# Designing a nanobody against an HTH crp-type domain-containing protein

Target sequence: MDLRENALKVLEDSKLIEDLKTFSPTNVFPSEHSILENRDYIRYLPFLLSGTVKVIGEDDNGNEILLYYIYPGETCIMSVLGALNDERSKVRAVVDETAEIMMIPVEKTQYLVTRYPSWSAFIFRLYHKRFEELLKMVNSIAFTKVDHRLEELLKSKSRHANSPELNVTHKQLADELGTAREVVSRLLKQMEKEGKLELGRNRIVLKK

Starting nanobody, numbered sequentially along the chain: EVQLVESGGGLVQAGGSLRLSCVASGITIDDDTSAWYRQPPGNERDWVATIDGDKKLYADSVKGRFTVSRDNAKNTLYLQMNSLEPEDTATYYCWDFREFIWGQGTLVTVSS

Modelled complex:
Amino acid sequence: MDLRENALKVLEDSKLIEDLKTFSPTNVFPSEHSILENRDYIRYLPFLLSGTVKVIGEDDNGNEILLYYIYPGETCIMSVLGALNDERSKVRAVVDETAEIMMIPVEKTQYLVTRYPSWSAFIFRLYHKRFEELLKMVNSIAFTKVDHRLEELLKSKSRHANSPELNVTHKQLADELGTAREVVSRLLKQMEKEGKLELGRNRIVLKK
Amino acid sequence: EVQLVESGGGLVQAGGSLRLSCVASGITIDDDTSAWYRQPPGNERDWVATIDGDKKLYADSVKGRFTVSRDNAKNTLYLQMNSLEPEDTATYYCWDFREFIWGQGTLVTVSS
């Protein structure tokens, strides 16, 4: 059973899956590829079959912040919202790890909503997941300092990589946290002194 | 107004080579993502190769035999196909990511 079939099983409806395969081409995109830019009109809904995608918001000053990751079996919920309302995107979506993506044409969104209760159920489950993640972010901003957010980010990356070893730079972490690289570097050194991790050249190894 | 036009298909013996071209008009393919797909007779359209900037990705079935490239001055995408096998017989399509548009295809037939 290939990874594509595993990701599609989340839809829980074989007829829906057959329709999607019929009208949705699949492509493989390298890391750093921009699937969706701010203020672009949405032409397709990306359904992730493998790899990972970052969804990035932008504040009024042009500073970028990571909103959430998209994993296999998920789609970009902002693309679904935009397609239903004929709106321009409010986020950027960028490939994090080389990704295989089924590209669902936006003109099929009304068809999917009207024909498949399973599609609507999938979308509501994804909205629920995104809402819970946004609540965590709001709580983190309101009640938790940058040091705690860095620790949570590292644990999250380790879980999804299934490895205590992370190949990330301090700049990448700072960009994702919306803070200065120097702040992240200082916090990582403090965590190393505390025995929570080991630092190396473009490498961070979490300790239990 | 936006068009992709494939060419270069034809009949070739197994082990032979062909180069496919895809000329874009109405869009600029520089810094865009472009891809080749193929549709074997009676089958679904399959991904073959993607080019995105300097990055090139290939389906496992064509790695080492096919090379995708781009000439930005001519607004043209290429697929160099070497060591062709009868299983490579298909209509080949180029595809543009931002416009979500296909060409009309060019038929490649590989005889044994």
């Amino acid at each position: 059973m290939d990874l594509r079939e595993n990701a599609l099983k989340v839809l829980e409806d074989s007829k829906l899956i057959e329709d999607l395969k019929t009208f949705s081409p699949t492509n493989v995109f390298p890391s750093e590829h921009s699937i969706l830019e701010n203020r672009d009109y949405i032409r397709y809904l990306p359904f992730l079959l493998s790899g990972t995608v970052k969804v990035i918001g932008e504040d009024d000053n042009g500073n970028e912040i990571l909103l959430y990751y998209i994993y296999p079996g998920e789609t970009c919920i902002m693309s679904v919202l935009g397609a239903l309302n004929d709106e321009r995107s409010k986020v950027r979506a960028v490939v994090d790890e080389t990704a295989e993506i089924m590209m669902i044409p936006v003109e099929k969104t009304q068809y999917l909503v009207t024909r498949y209760p399973s599609w609507s159920a999938f979308i509501f489950r994804l909205y629920h997941k995104r809402f819970e993640e946004l609540l965590k972010m709001v709580n983190s901003i309101a009640f938790t300092k940058v040091d705690h957010r860095l620790e949570e980010l590292l644990k999250s990356k380790s879980r999804h990589a299934n490895s205590p070893e992370l190949n990330v730079t301090h700049k990448q972490l700072a960009d994702e946290l919306g803070t200065a690289r120097e702040v992240v570097s200082r916090l990582l050194k403090q965590m190393e002194k505390e025995g929570k991790l080991e630092l190396g050249r473009n490498r961070i190894v979490l300790k239990k | 107004e936006v068009q992709l036009v494939e060419s270069g298909g034809g009949l070739v013996q197994a082990g032979g080579s062909l180069r496919l071209s895809c000329v874009a008009s109405g869009i600029t393919i520089d810094d865009d993502t472009s891809a080749w797909y193929r549709q074997p007779p009676g089958n679904e359209r399959d991904w073959v190769a993607t080019i995105d900037g300097d990055k090139k990705l290939y389906a496992d079935s064509v790695k080492g035999r096919f090379t995708v490239s781009r000439d930005n001055a001519k607004n043209t995408l290429y697929l160099q196909m070497n060591s062709l096998e009868p299983e490579d017989t298909a209509t080949y399509y180029c595809w543009d990511f931002r416009e979500f548009i296909w060409g009309q295809g060019t038929l490649v037939t590989v005889s044994s």

All structures and effects on binding described here came from computational prediction, not from laboratory measurement.

## The CDRs and the target surface around Phe29, His33 and Tyr44

The first variant gave the binder serine in place of Thr50, tyrosine in place of Trp95 and isoleucine in place of Phe100. Predicted binding was weaker than for the starting design, the current lead. Thr50 had hydrogen-bonded to the target's Asn27 and Val28 backbone, Trp95 had rested on its Met103, and Phe100 had covered its Pro25, Tyr44, Met103 and Pro105. Smaller side chains may have covered this largely nonpolar patch less well, but the variant could not be placed reliably.

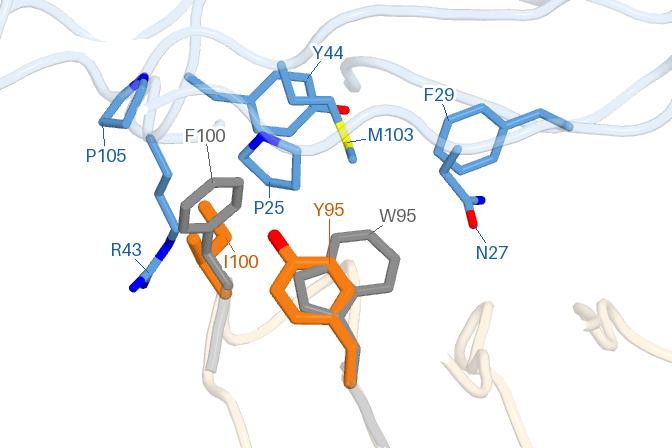
Isoleucine in place of Phe100 and tyrosine in place of Trp95, overlaid on the earlier pose near target Pro25, Tyr44 and Met103, with old side chains gray, new ones orange and target residues blue. The close-ups each come from a single predicted structure, whose polar contacts are dashed; the discussion ignores those that don't recur across predictions.

Tyrosine in place of Thr33, serine in place of Asp52 and tryptophan in place of Leu57 came out behind in the prediction. The binder's Thr33 and Asp52 had both hydrogen-bonded to the target's His33, while Leu57 lay against target Val28, Phe29 and Pro30. The new rings may have crowded this area, although their positions were uncertain.

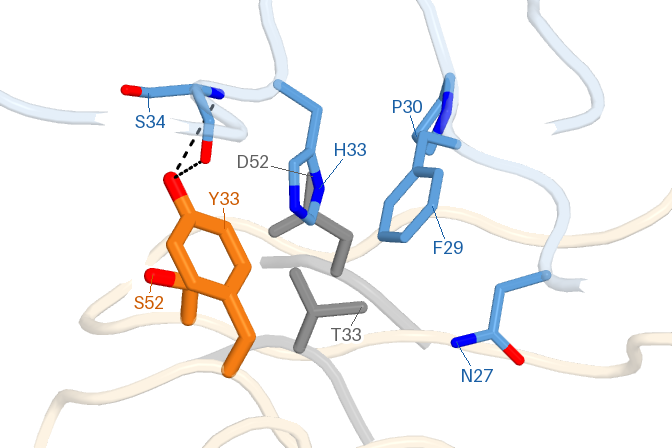
Tyrosine in place of Thr33 and serine in place of Asp52, near target Phe29, Pro30 and His33.

Glycine in place of Asp52, histidine in place of Lys55 and methionine in place of Phe97 were together predicted to be damaging. Lys55 in CDR2 had touched the target's Pro30 and hydrogen-bonded to its Ser31. Phe97 in CDR3 had nestled among target Phe29, His33, Ile35 and Tyr44. No dependable arrangement emerged to show what replaced these contacts.

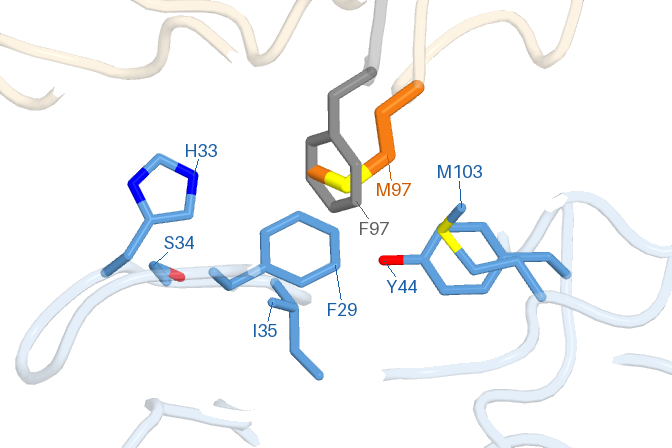
Methionine in place of Phe97, among target Phe29, His33, Ile35 and Tyr44.

Leucine in place of Thr33 with tyrosine in place of Leu57 gave a predicted loss. Leucine's side chain could not reproduce threonine's hydrogen bond to target His33, but with the binding geometry unresolved, neither mutation could be blamed individually.

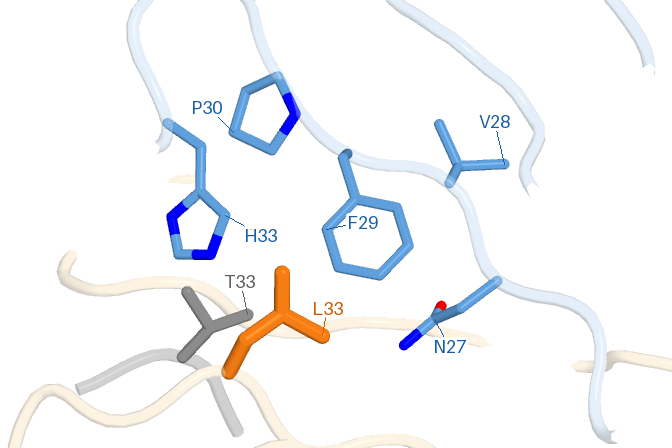
Leucine in place of Thr33, beside target Phe29 and His33.

With alanine in place of Phe97 and leucine in place of Phe100, predicted binding was again weaker. Both rings had contacted the target's Tyr44, and removing them plausibly cost nonpolar contact. The model found no convincing fit.

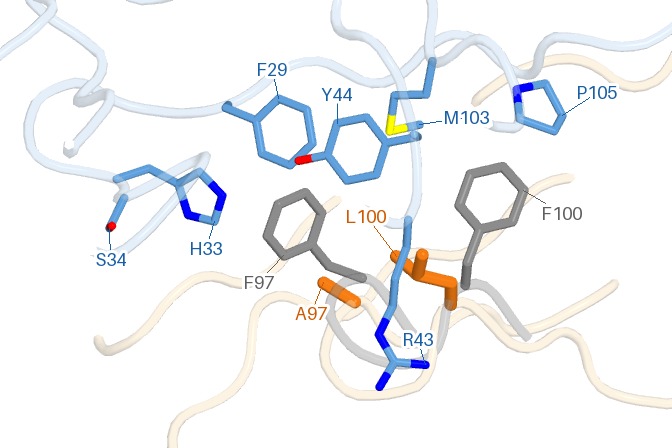
Alanine in place of Phe97 and leucine in place of Phe100, overlaid on the earlier pose near target Phe29, Tyr44 and Met103.

The next variant, with tyrosine in place of Leu57, methionine in place of Phe97 and histidine in place of Arg98, fell behind in the prediction. Arg98 had hydrogen-bonded to the target's Arg43 through its own backbone, which histidine could in principle also do. The uncertain structure left the cause open.

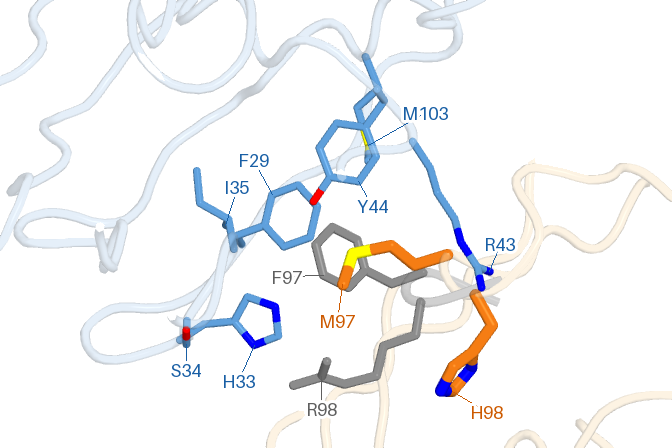
Methionine in place of Phe97 and histidine in place of Arg98, near target Phe29, Arg43 and Tyr44.

Phenylalanine in place of Lys55, methionine in place of Phe97 and tyrosine in place of Arg98 also brought a predicted loss, with no trustworthy placement. Phenylalanine lacked lysine's polar group for bonding to target Ser31. Methionine at 97 had accompanied repeated losses but was never tested alone.

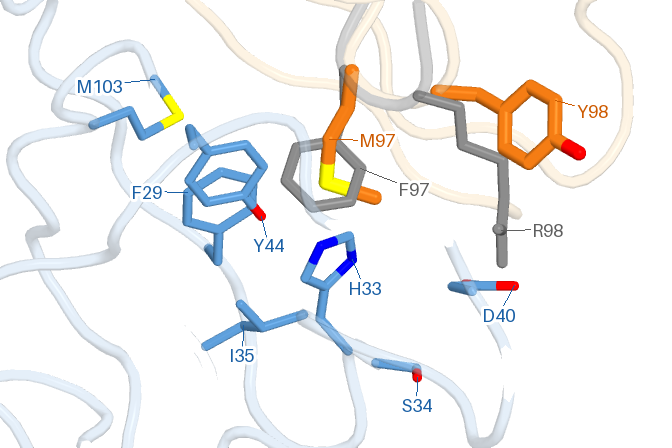
Methionine in place of Phe97 and tyrosine in place of Arg98, overlaid on the earlier pose near target Phe29, Asp40 and Tyr44.

Valine in place of Thr33, phenylalanine in place of Leu57 and glutamate in place of Phe97 were predicted to be damaging. All three original residues had touched the target's Phe29. Their replacements could not be located with confidence, so the starting design remained the current lead.

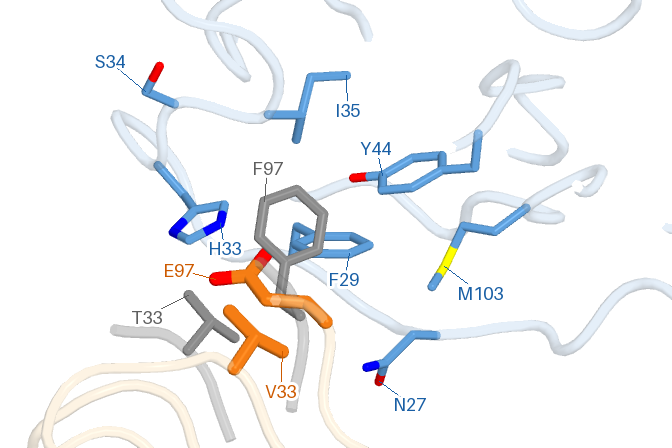
Valine in place of Thr33 and glutamate in place of Phe97, near target Phe29, His33 and Tyr44.

## The hydrogen bonds around target His33

Leucine in place of Thr33, serine in place of Asp52 and glutamate in place of Phe97 produced a large predicted gain, and this variant became the current lead. Leu33 kept contact with the target's Phe29 and His33 without threonine's hydrogen bond. Ser52 still hydrogen-bonded to His33 but no longer pressed against it or Pro30. Glu97 gave up contact with target Ile35, lay against Phe29 and His33, and formed hydrogen bonds to His33 and Tyr44.

Glutamate apparently suited this site because its methylene groups could lie against rings while its carboxylate accepted hydrogen bonds. Replacing Asp52 may also have avoided having two negative charges near one histidine. Each mutation had appeared earlier in a variant with weaker predicted binding, so the credit belonged to the combination.

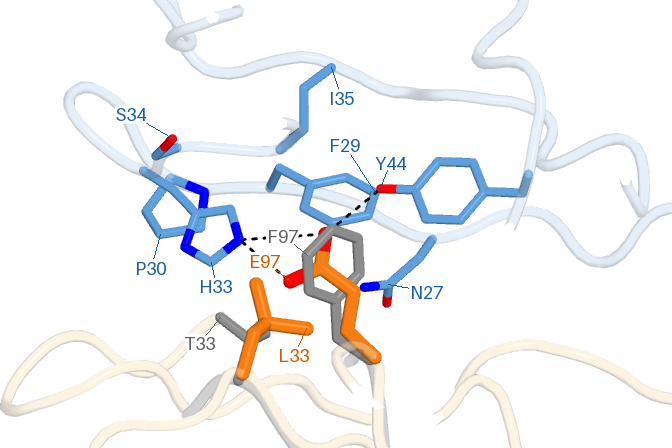
Leucine in place of Thr33 and glutamate in place of Phe97, with target Phe29, His33 and Tyr44.

Predicted binding was much weaker with aspartate in place of Leu33, asparagine in place of Lys55 and threonine in place of Glu99. Leu33 had lain against target Phe29 and His33, Lys55 had reached Pro30 and the Ser31 backbone, and Glu99 had only grazed Arg43. A charge at the nonpolar Phe29 contact was a plausible cause, though no reliable structure supported it.

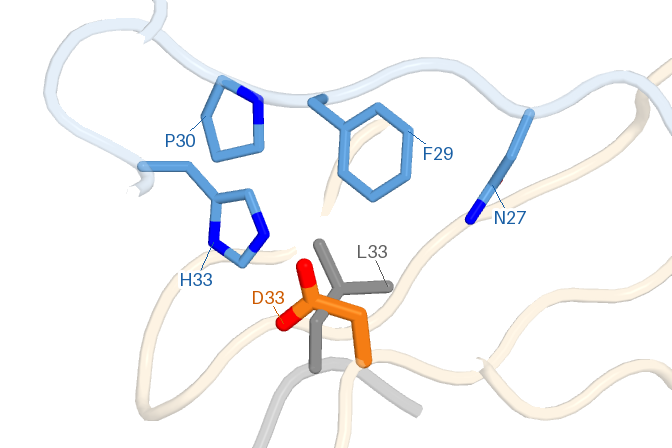
Aspartate in place of Leu33, beside target Phe29 and His33.

Asparagine in place of Leu33, tyrosine in place of Ser52 and aspartate in place of Leu57 came out far behind in the prediction. Polar groups replaced the leucines that had covered target Phe29, and a bulky ring replaced the small serine bonded to His33. Either change could have hurt, and the complex was too uncertain to tell.

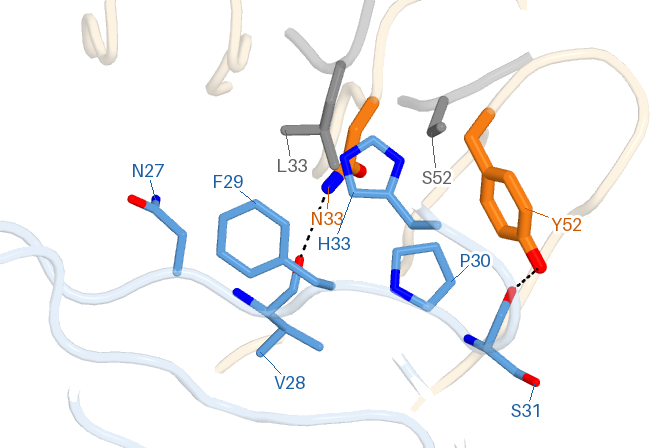
Asparagine in place of Leu33 and tyrosine in place of Ser52, near target Phe29, Pro30 and His33.

## The flanks at target Arg43 and Pro30

Valine in place of Ser34 and lysine in place of Arg98 were predicted to be advantageous, and both passed into the current lead. Binder position 34, in CDR1, made no consistent target contact before or after. Arg98 had only brushed the target's Arg43, whereas the Lys98 backbone hydrogen-bonded to it. Binder Lys55 also regained a hydrogen bond to target Ser31. Since neither new side chain explained these bonds directly, a shift in the loops may have been responsible.

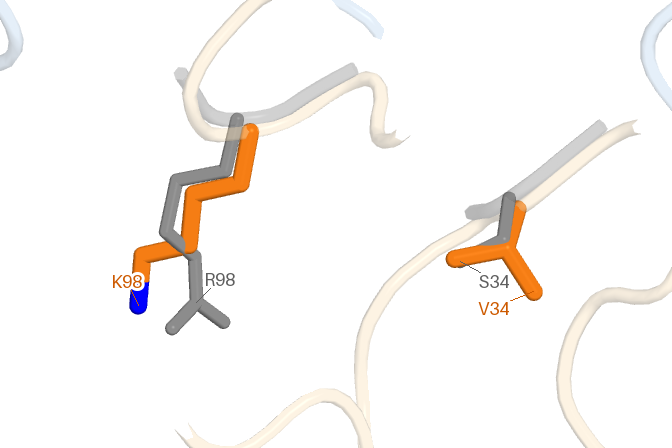
Lysine in place of Arg98 and valine in place of Ser34, with no target residue near enough to be drawn.

Predicted binding was stronger with tyrosine in place of Leu57, phenylalanine in place of Trp95 and alanine in place of Glu99, making this variant the current lead. Tyr57 lay against target Val28 and Pro30 but lost leucine's contact with Phe29. Phe95 kept the contact with target Met103. Ala99 hardly reached target Arg43, giving up a salt bridge that Glu99 had made in the preceding lead.

Elsewhere, binder Thr50 gained close contact with Asn27, and Phe100 with Pro105. Binder Tyr37 and Trp47 lost their packing against Thr26 and Asn27 respectively, and Lys55 lost its bond to the Ser31 backbone. These mixed changes did not clearly explain the predicted gain, but they suggested that the salt bridge was dispensable.

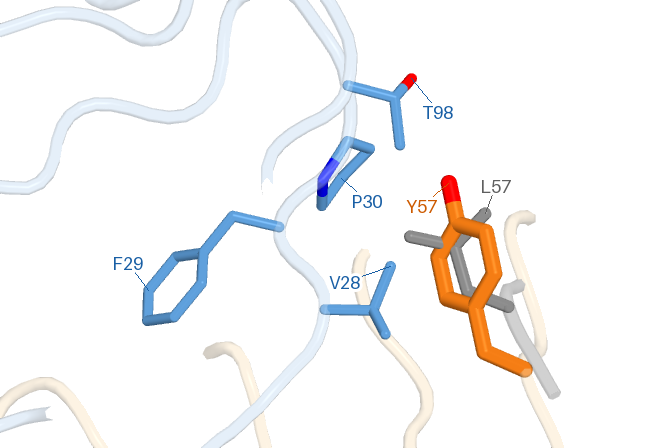
Tyrosine in place of Leu57, beside target Val28, Phe29 and Pro30.

## CDR side chains near target Asn27, His33 and Arg43

Tyrosine in place of Ala35 with aspartate in place of Lys98 caused a large predicted loss. Binder Ala35 had just skimmed target Asn27, perhaps leaving little room for a ring. Aspartate reversed the charge of the residue whose backbone had bonded to target Arg43. The model could not settle on a placement, so both explanations stayed tentative.

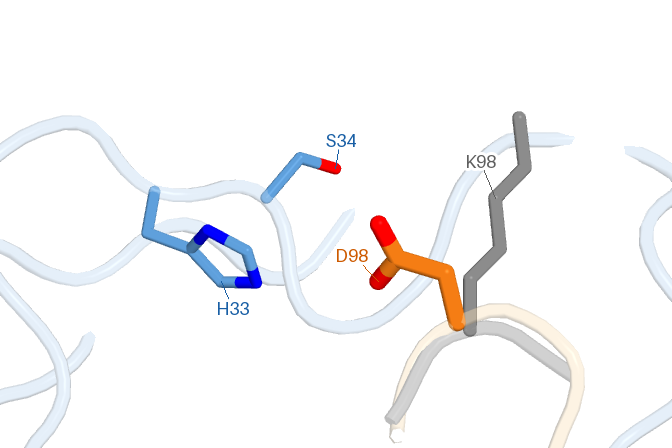
Aspartate in place of Lys98, overlaid on the earlier pose with target His33 and Ser34.

Isoleucine in place of Leu33, arginine in place of Ser52 and leucine in place of Ala99 were predicted to be severely damaging. In the current lead, Leu33 touched target Phe29 and His33, Ser52 now rested on Pro30, and Ala99 scarcely met Arg43. Arginine's bulk or isoleucine's different branching may have disturbed the fit, but no credible complex was available to distinguish them.

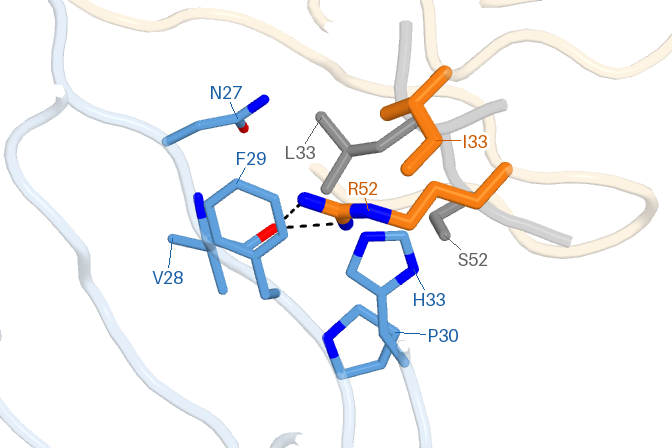
Isoleucine in place of Leu33 and arginine in place of Ser52, near target Phe29, Pro30 and His33.

## The interface as a whole

The best design carried Leu33, Val34, Ser52, Tyr57, Phe95, Glu97, Lys98 and Ala99. It had a confidently modelled interface and far stronger predicted binding than the starting nanobody.

Final sequence: EVQLVESGGGLVQAGGSLRLSCVASGITIDDDLVAWYRQPPGNERDWVATISGDKKYYADSVKGRFTVSRDNAKNTLYLQMNSLEPEDTATYYCFDEKAFIWGQGTLVTVSS

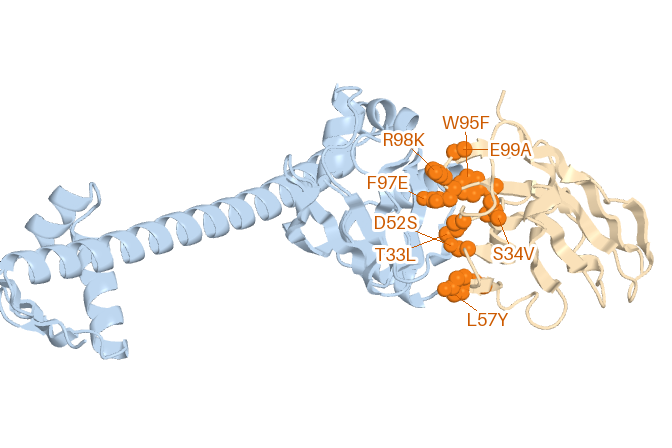
The final complex, with the target pale blue, the binder pale orange and the side chains that differ from the start as orange spheres.

The predictions favored a binder that covered the target's nonpolar surfaces while pairing with nearby polar groups. At the center, binder Leu33 lay against target Phe29 and His33, and Glu97 hydrogen-bonded to His33 and Tyr44. A small serine at 52, Lys55 and aromatic Tyr57 met target Pro30. Binder Phe95 and Phe100 covered target Met103, with Phe100 also spanning Pro25, Arg43, Tyr44 and Pro105, and the Lys98 backbone bonded to Arg43. Framework Tyr37 and Trp47, along with Thr50 in CDR2, supplied hydrogen bonds to target Asn27, while Trp102 rested on Pro25.

The predictions disfavored variants with aspartate or asparagine at binder position 33, bulky residues at 35 or 52, aspartate at 98, or aliphatic replacements for Phe100. Because every variant combined mutations, these preferences applied to combinations and were not established for any residue alone.